# Mutating a minibinder against a Paraburkholderia CBS domain protein

The target was a CBS domain-containing protein from Paraburkholderia.

Target sequence: MVAVSEIMTRVPVKLAPADSMQRAAELMHALDVSAIPVCDSNVLVGMVTDRDVLFRGVSQGKNAHTVVSEVCTRNVKRCYEYDDVDTVRETMQAEQISRLPVVNRDQELVGIVSLGDLATWADKDTGDAPGPTSRQSVRVR

Starting binder sequence: MKKIKGLISEQGIAFVFAFSKDEKGNLSLKAAEVSPEILEKVEKNEESFDSLKEIPIDEYLDKLSGKDIRTILYGAFTGDFEEEEE

The two are predicted to dock like this:
């Protein structure tokens, strides 16, 4: 019973709904990330990806000043910071989600978790002796 | 205004991308898959995009990594493309 908050990336970079597609592309490039959460006053309202900007923006003839709320994915799937890691991993695998925003009870963005993070955690757990309180010196893959 | 950029993807496939902007400021992105020889000619302004066979976005998207996509978007928005004469 490990909470998502124990493995998530904290303080993720985010965009406001009125930020431009150009700003989104600049951030994705500078930070080498494919997706950025969109938040209105800290509340998670969407997610914008490099593919969203390409498919829903540029290829549709929209300009660089187009706001990210026009191209982002609304109804963003999310999990809570207190959710069980194994449950979240199973959901992400079943729904083929590689990155999942993490929110608090007020729907405010507090982190992001990836399948890579969950896989790394699982490797440490499966290669471990009983008692997950410390890392072991030997891992077998 | 029309701008072009040649790209060799992380998978080694050569593309030419063309950006243009209409009178309202709306952007258009087109792509062609090309040989390295044609890519070189386009980069030297010896071949125009209009002479190339355009491919649809779903065809070239599977051949690009996320890093390739971000490179194209960054270039398109910040002007890291070469201009074709109008």
């Amino acid at each position: 019973m490990v909470a998502v908050s124990e493995i998530m990336t904290r303080v993720p970079v985010k965009l406001a709904p009125a930020d431009s597609m150009q700003r989104a592309a600049e951030l994705m490039h500078a930070l080498d990330v494919s997706a950025i959460p969109v938040c209105d006053s800290n509340v998670l309202v969407g997610m914008v990806t490099d593919r969203d900007v390409l498919f829903r923006g540029v290829s549709q003839g929209k300009n660089a000043h187009t706001v990210v709320s026009e191209v982002c994915t609304r109804n963003v799937k999310r999990c809570y910071e207190y959710d069980d890691v194994d449950t979240v991993r199973e959901t992400m695998q079943a729904e083929q989600i590689s990155r999942l925003p993490v929110v608090n009870r007020d729907q405010e963005l507090v982190g992001i978790v990836s399948l890579g993070d969950l896989a790394t955690w699982a490797d440490k757990d499966t290669g471990d002796a009983p008692g997950p309180t410390s890392r072991q010196s030997v891992r077998v893959r | 205004m029309k701008k072009i950029k040649g790209l060799i993807s992380e998978q080694g496939i050569a593309f030419v991308f063309a950006f243009s902007k209409d009178e309202k400021g709306n952007l258009s992105l087109k792509a062609a898959e090309v040989s390295p020889e044609i890519l070189e000619k386009v980069e030297k302004n010896e071949e125009s995009f209009d002479s190339l066979k355009e491919i649809p976005i779903d065809e070239y998207l599977d051949k690009l990594s996320g890093k390739d996509i971000r490179t194209i978007l960054y270039g398109a928005f910040t002007g890291d493309f070469e201009e074709e004469e109008e």

All structures and binding effects described here were computed, and none was measured.

## 1. Gly25Arg and Leu73Tyr

The first binder mutant, Gly25Arg with Leu73Tyr, ranked far lower than the starting design, which remained the current lead. Leu73, on binder helix 3, had rested against target Asp50, Val53 and Leu54, while Gly25 on strand 3 only grazed target Asn63. The mutant could not be placed reliably on the target. Tyrosine may have been too bulky for the leucine's site, though the two mutations were not separated.

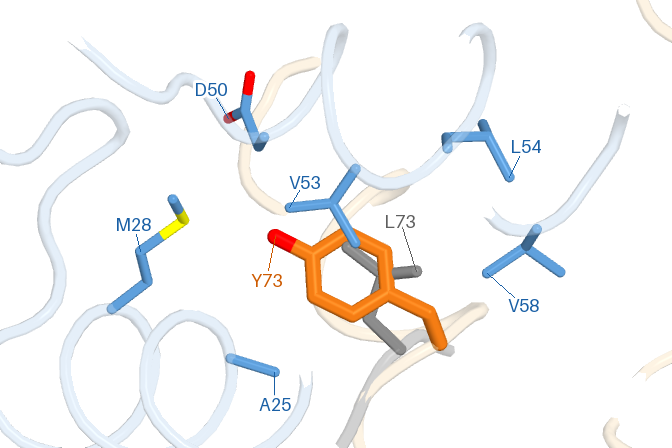
Leu73Tyr near target Asp50, Val53 and Leu54, with the old side chain in gray, the new one in orange and target residues in blue. The close-ups each come from a single predicted structure, whose polar contacts are dashed; the discussion ignores those that don't recur across predictions.

## 2. Leu64Tyr

Leu64Tyr was predicted to bind worse than the current lead. Leu64 sat in a binder loop and made only glancing contact with target Arg51, yet with tyrosine there the binding mode became uncertain. So marginal a contact did not explain the loss.

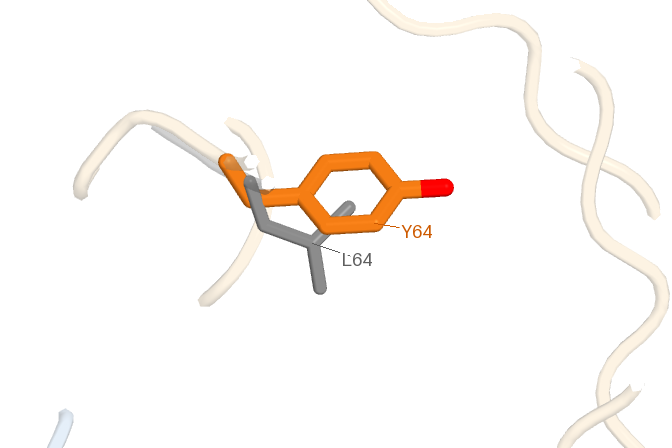
Leu64Tyr, with no target residue close enough to be drawn.

## 3. Arg70Lys and Phe77Tyr

Together, Arg70Lys and Phe77Tyr ranked far worse. Both positions lay on binder helix 3. Arg70 had formed salt bridges with target Asp32 and Asp50, and Phe77 had nestled among target Met21, Gln22, Ala25, Val53, Val58 and Ala64.

No dependable model of the mutant complex emerged. Lysine kept the charge but lacked arginine's broad hydrogen-bonding head, and tyrosine brought a hydroxyl to a largely nonpolar site. Either could have been responsible.

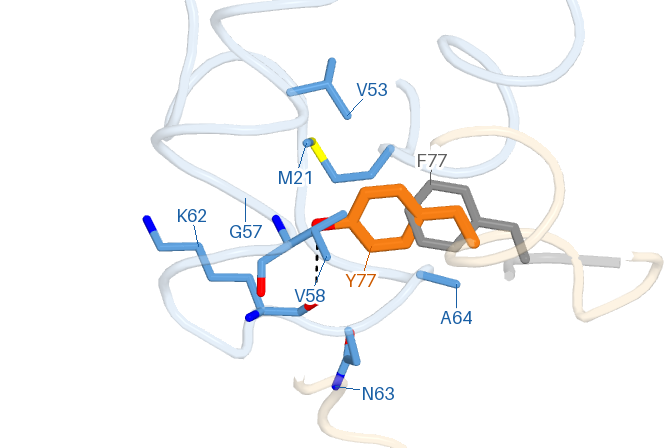
Phe77Tyr among target residues including Met21, Val53, Val58 and Ala64.

## 4. Leu73Glu and Tyr74Trp

The mutant carrying Leu73Glu and Tyr74Trp was predicted to bind far worse. In the current lead, Tyr74 leaned on target His29, but the mutant's position was too uncertain to read new contacts from. Glutamate at 73 was a plausible cause, since it would put a negative charge beside target Asp50 and the hydrophobic Val53 and Leu54. The tryptophan's own effect remained unknown.

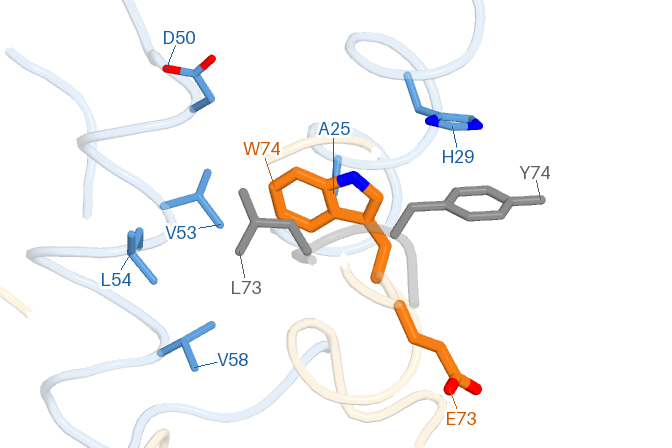
Leu73Glu and Tyr74Trp laid onto the earlier design's pose, near target His29, Asp50, Val53 and Leu54.

## 5. Leu73Lys

On its own, Leu73Lys ranked far lower than the current lead. It gave no trustworthy binding mode, even though lysine might have paired with target Asp50. Tyrosine, glutamate and lysine at this position had now all accompanied large losses, suggesting that the patch around target Val53 and Leu54 needed a nonpolar side chain of moderate size.

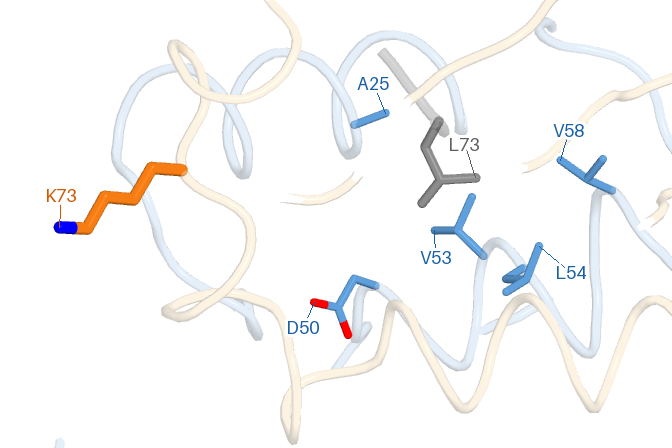
Leu73Lys laid onto the earlier design's pose, with target Ala25, Asp50, Val53, Leu54 and Val58.

## 6. Lys67Gln and Ile69Lys

Lys67Gln with Ile69Lys ranked about the same as the current lead and was not carried forward. On binder helix 3, Lys67 had brushed target Asp32, whereas Gln67 made no lasting contact. Ile69 had lain against target Asp50, Arg51 and Leu54, and Lys69 kept Asp50 and Leu54. Lysine's long hydrocarbon stem perhaps stood in for isoleucine, although the two mutations could also have offset each other.

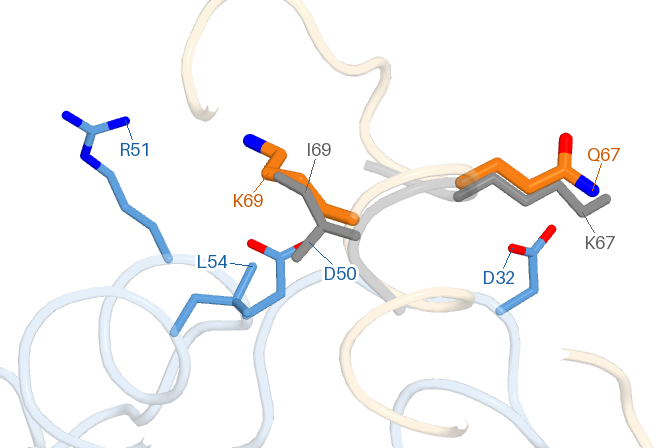
Ile69Lys and Lys67Gln with target Asp32, Asp50, Arg51 and Leu54.

## 7. Leu27Glu and Phe77Lys

Combining Leu27Glu with Phe77Lys gave a mutant predicted to bind far worse. Leu27, on binder strand 3, had skimmed target Val58 and the loop from Gly61 to Ala64, while Phe77 occupied the neighboring hydrophobic site. With both made charged, no convincing complex was found. Losing the aromatic ring seemed the likelier cause, given its extensive contacts, but neither mutation was tried alone.

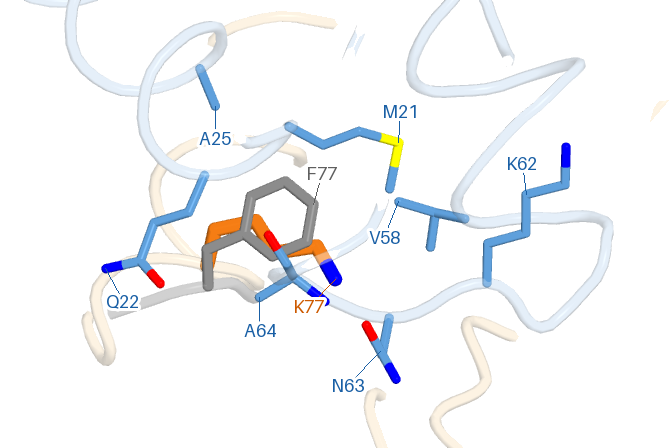
Phe77Lys near target Met21, Gln22, Ala25, Val58 and Ala64.

## 8. Leu7Phe and Gly75Val

Leu7Phe with Gly75Val ranked higher, and this mutant became the current lead. Neither position 7 on binder strand 1 nor position 75 on helix 3 touched the target consistently, before or after. Elsewhere, the backbone of binder Leu27 gained a hydrogen bond to the backbone of target Lys62.

The larger hydrophobic side chains may have adjusted the binder's own packing and so presented strand 3 better. The credit belonged to the pair, and both mutations were carried forward.

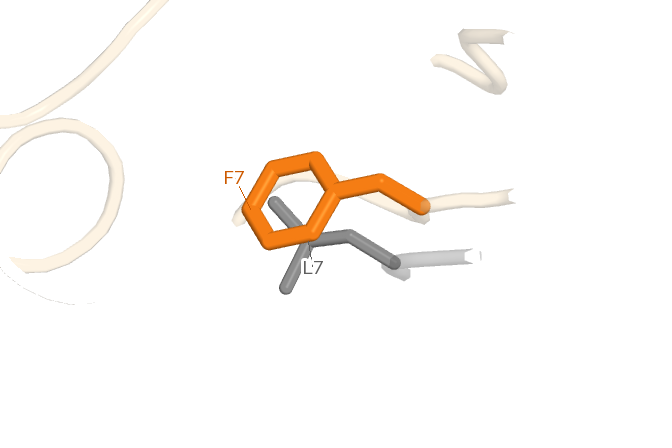
Leu7Phe, with no target residue near enough to appear.

## 9. Gly79Leu

Added to the new lead, Gly79Leu ranked lower. This binder loop position had no persistent target contact as glycine or leucine, so the interface offered no explanation. The loop may have relied on backbone angles that glycine adopts more easily.

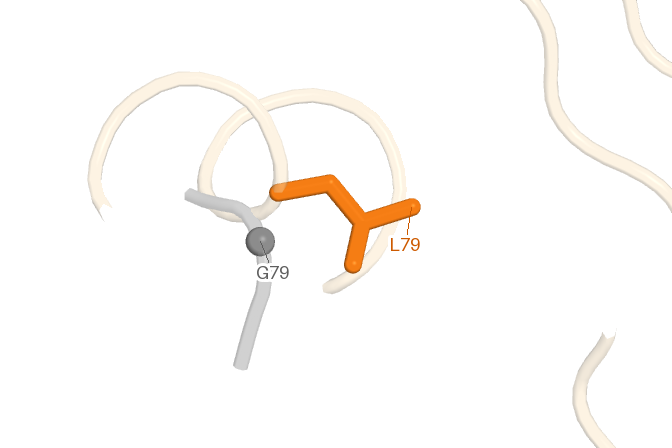
Gly79Leu, with no target residue within drawing distance.

## 10. Arg70Ile

Arg70Ile was predicted to bind worse. Isoleucine still touched target Met28 and Val33 and also lay against His29 and Ser34, but the salt bridges to target Asp32 and Asp50 were gone. Nonpolar contact apparently could not make up for leaving those carboxylates without their positive partner.

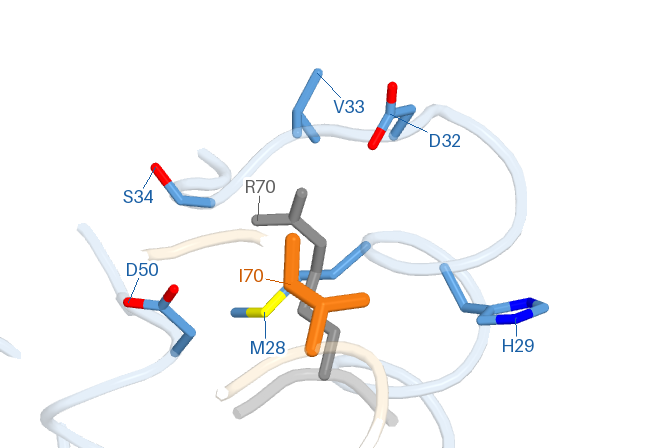
Arg70Ile with target Met28, His29, Asp32, Val33, Ser34 and Asp50.

## 11. Gly25His

The Gly25His mutant ranked worse than the current lead. Histidine, like glycine, only grazed target Asn63, while nearby binder Leu27 lost its contact with target Val58. A side chain at 25 may therefore have shifted strand 3 while adding nothing useful, which would also fit the earlier mutant containing Gly25Arg.

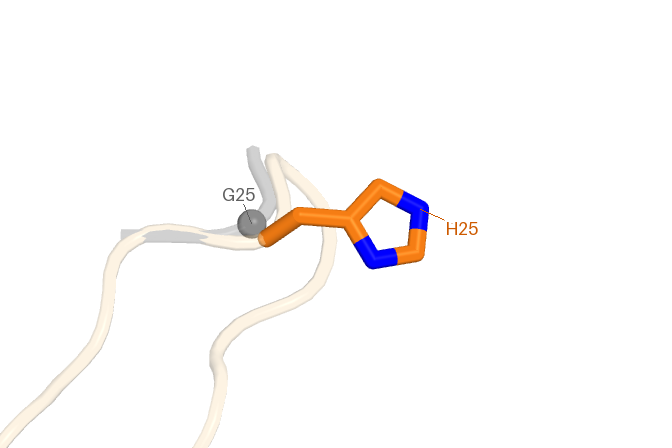
Gly25His, with no target residue close enough to show.

## 12. Leu27Tyr and Arg70His

With Leu27Tyr and Arg70His, the design ranked far lower. Tyr27 kept the backbone hydrogen bond to target Lys62 but left target Val58 for Asn63 and Ala64. His70 hydrogen-bonded to target Asp50 and the backbone of Val33, yet formed neither of arginine's salt bridges. Binder Ile57 also lost contact with target Phe55.

Histidine, shorter and mostly uncharged, was probably a poor match for the aspartates, though the tyrosine may have shared the blame.

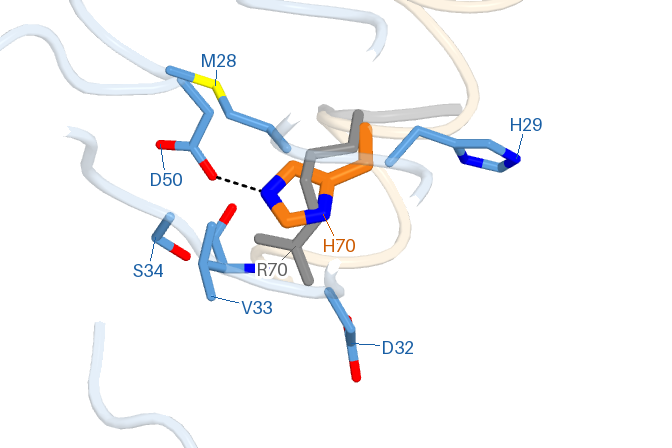
Arg70His near target Met28, Asp32, Val33 and Asp50.

## 13. Tyr74Lys

Tyr74Lys was predicted to bind better, and it joined Leu7Phe and Gly75Val in the current lead. Lysine lay against target His29 as tyrosine had, so that contact did not require a ring. Next door, binder Leu73 gained contact with target Ala25. The slimmer, more flexible side chain may have let helix 3 settle more snugly against the target.

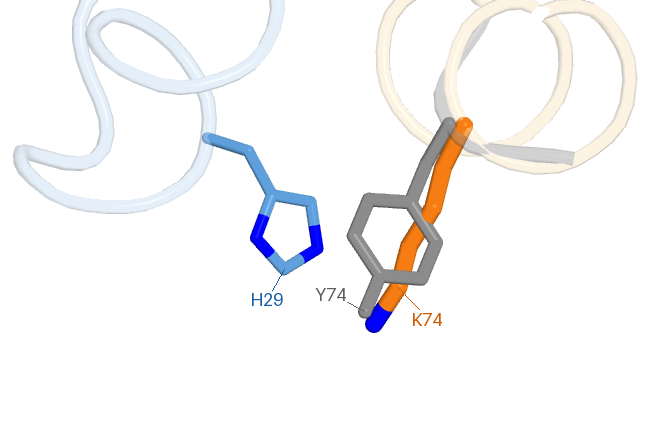
Tyr74Lys beside target His29.

## 14. Lys67Glu

Lys67Glu ranked lower than the updated lead. Neither residue held a stable contact with the target, but the salt bridge between binder Asp62 and target Arg51 disappeared. The charge reversal may have acted indirectly by disturbing local electrostatics. That would fit neutral glutamine having been tolerated here, albeit alongside Ile69Lys.

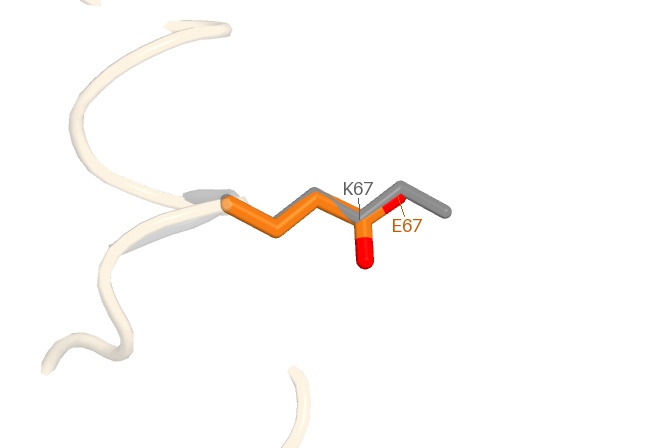
Lys67Glu, with no target residue lying close enough to be included.

## 15. Gly66Tyr

The Gly66Tyr mutant was predicted to bind far worse. Gly66, on binder helix 3, had lightly touched target Ser34 and Asp50. Tyrosine made fuller contact with Ser34, but binder Arg70 lost its hydrogen bonds to target Ser34 and the Val33 backbone, along with its packing against Val33. It bonded to the backbone of target Met28 instead. The ring seemed to have crowded the arginine out of its preferred position.

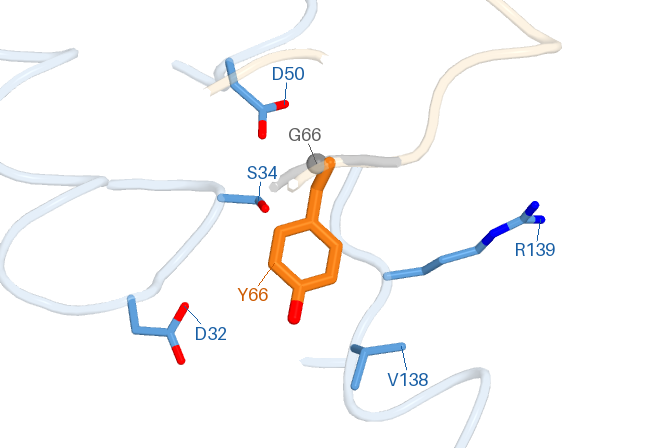
Gly66Tyr with target Asp32, Ser34, Asp50, Val138 and Arg139.

## 16. Asn26Glu and Leu61Glu

Asn26Glu with Leu61Glu ranked worse than the current lead. On binder strand 3, Asn26 had hydrogen-bonded to target Asn63, whereas Glu26 only brushed Gly61 and Asn63. On binder helix 2, Leu61 had rested against target Arg51 and Phe55. Glu61 kept Phe55 but traded its packing against Arg51 for a backbone hydrogen bond.

Binder Leu27 also lost its hold on target Val58 and Lys62, and binder Ile57 left target Leu54. A new contact from binder Ile72 to Leu54 and a backbone hydrogen bond between binder Phe77 and target Gln22 apparently did not compensate. Neither mutation could be singled out.

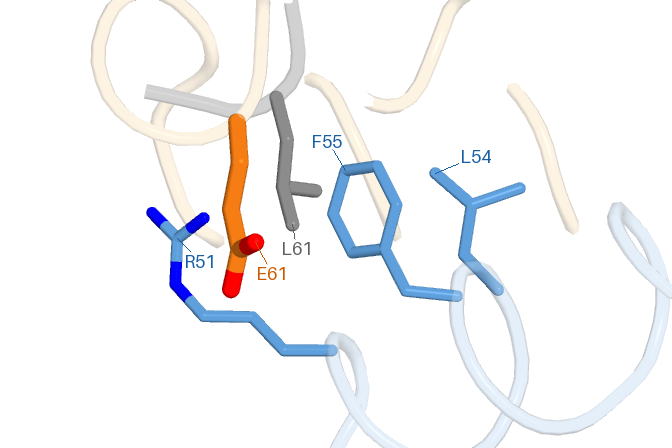
Leu61Glu with target Arg51, Leu54 and Phe55.

## The best design and what this target wants

The best design was mutant 13, carrying Leu7Phe, Tyr74Lys and Gly75Val. It ranked far higher than the starting design, and its interface was predicted with confidence.

Final binder sequence: MKKIKGFISEQGIAFVFAFSKDEKGNLSLKAAEVSPEILEKVEKNEESFDSLKEIPIDEYLDKLSGKDIRTILKVAFTGDFEEEEE

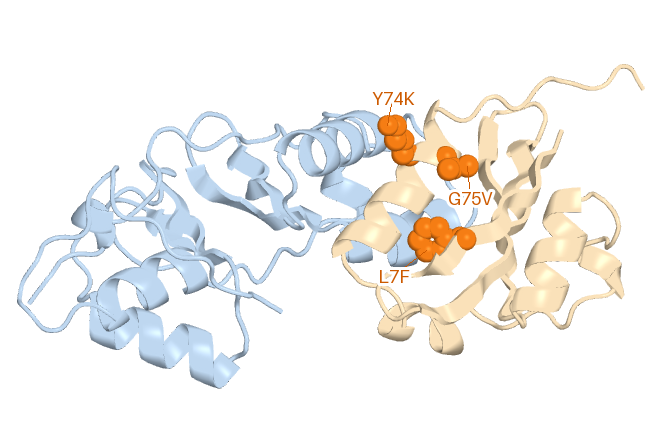
The whole final complex, with the target in pale blue, the binder in pale orange and the side chains changed by Leu7Phe, Tyr74Lys and Gly75Val as orange spheres.

The predictions favored an interface built around binder helix 3. Leucine at 73 and phenylalanine at 77 covered the target's hydrophobic surface of Met21, Ala25, Val53, Leu54 and Val58. Arginine at 70 bridged target Asp32 and Asp50, and glycine at 66 appeared to leave it room. At 74, beside target His29, lysine was preferred to tyrosine.

Around that core, the favored design set hydrophobic binder residues Ile57, Leu61 and Ile69 against the target helix bearing Leu54 and Phe55, with binder Asp62 pairing with target Arg51. On binder strand 3, Leu27 and Leu29 met target Val58, while Asn26 and the Leu27 backbone hydrogen-bonded to target Asn63 and Lys62, respectively. Binder Phe7 and Val75 helped as a pair without steady target contact.

The predictions argued against charge at binder position 73, removing the positive charge at 70, glutamate at 67, tyrosine at 64, and bulky replacements for the glycines at 25, 66 and 79. They also favored leaving Leu27 and Phe77 intact, although those were only ever changed alongside other residues.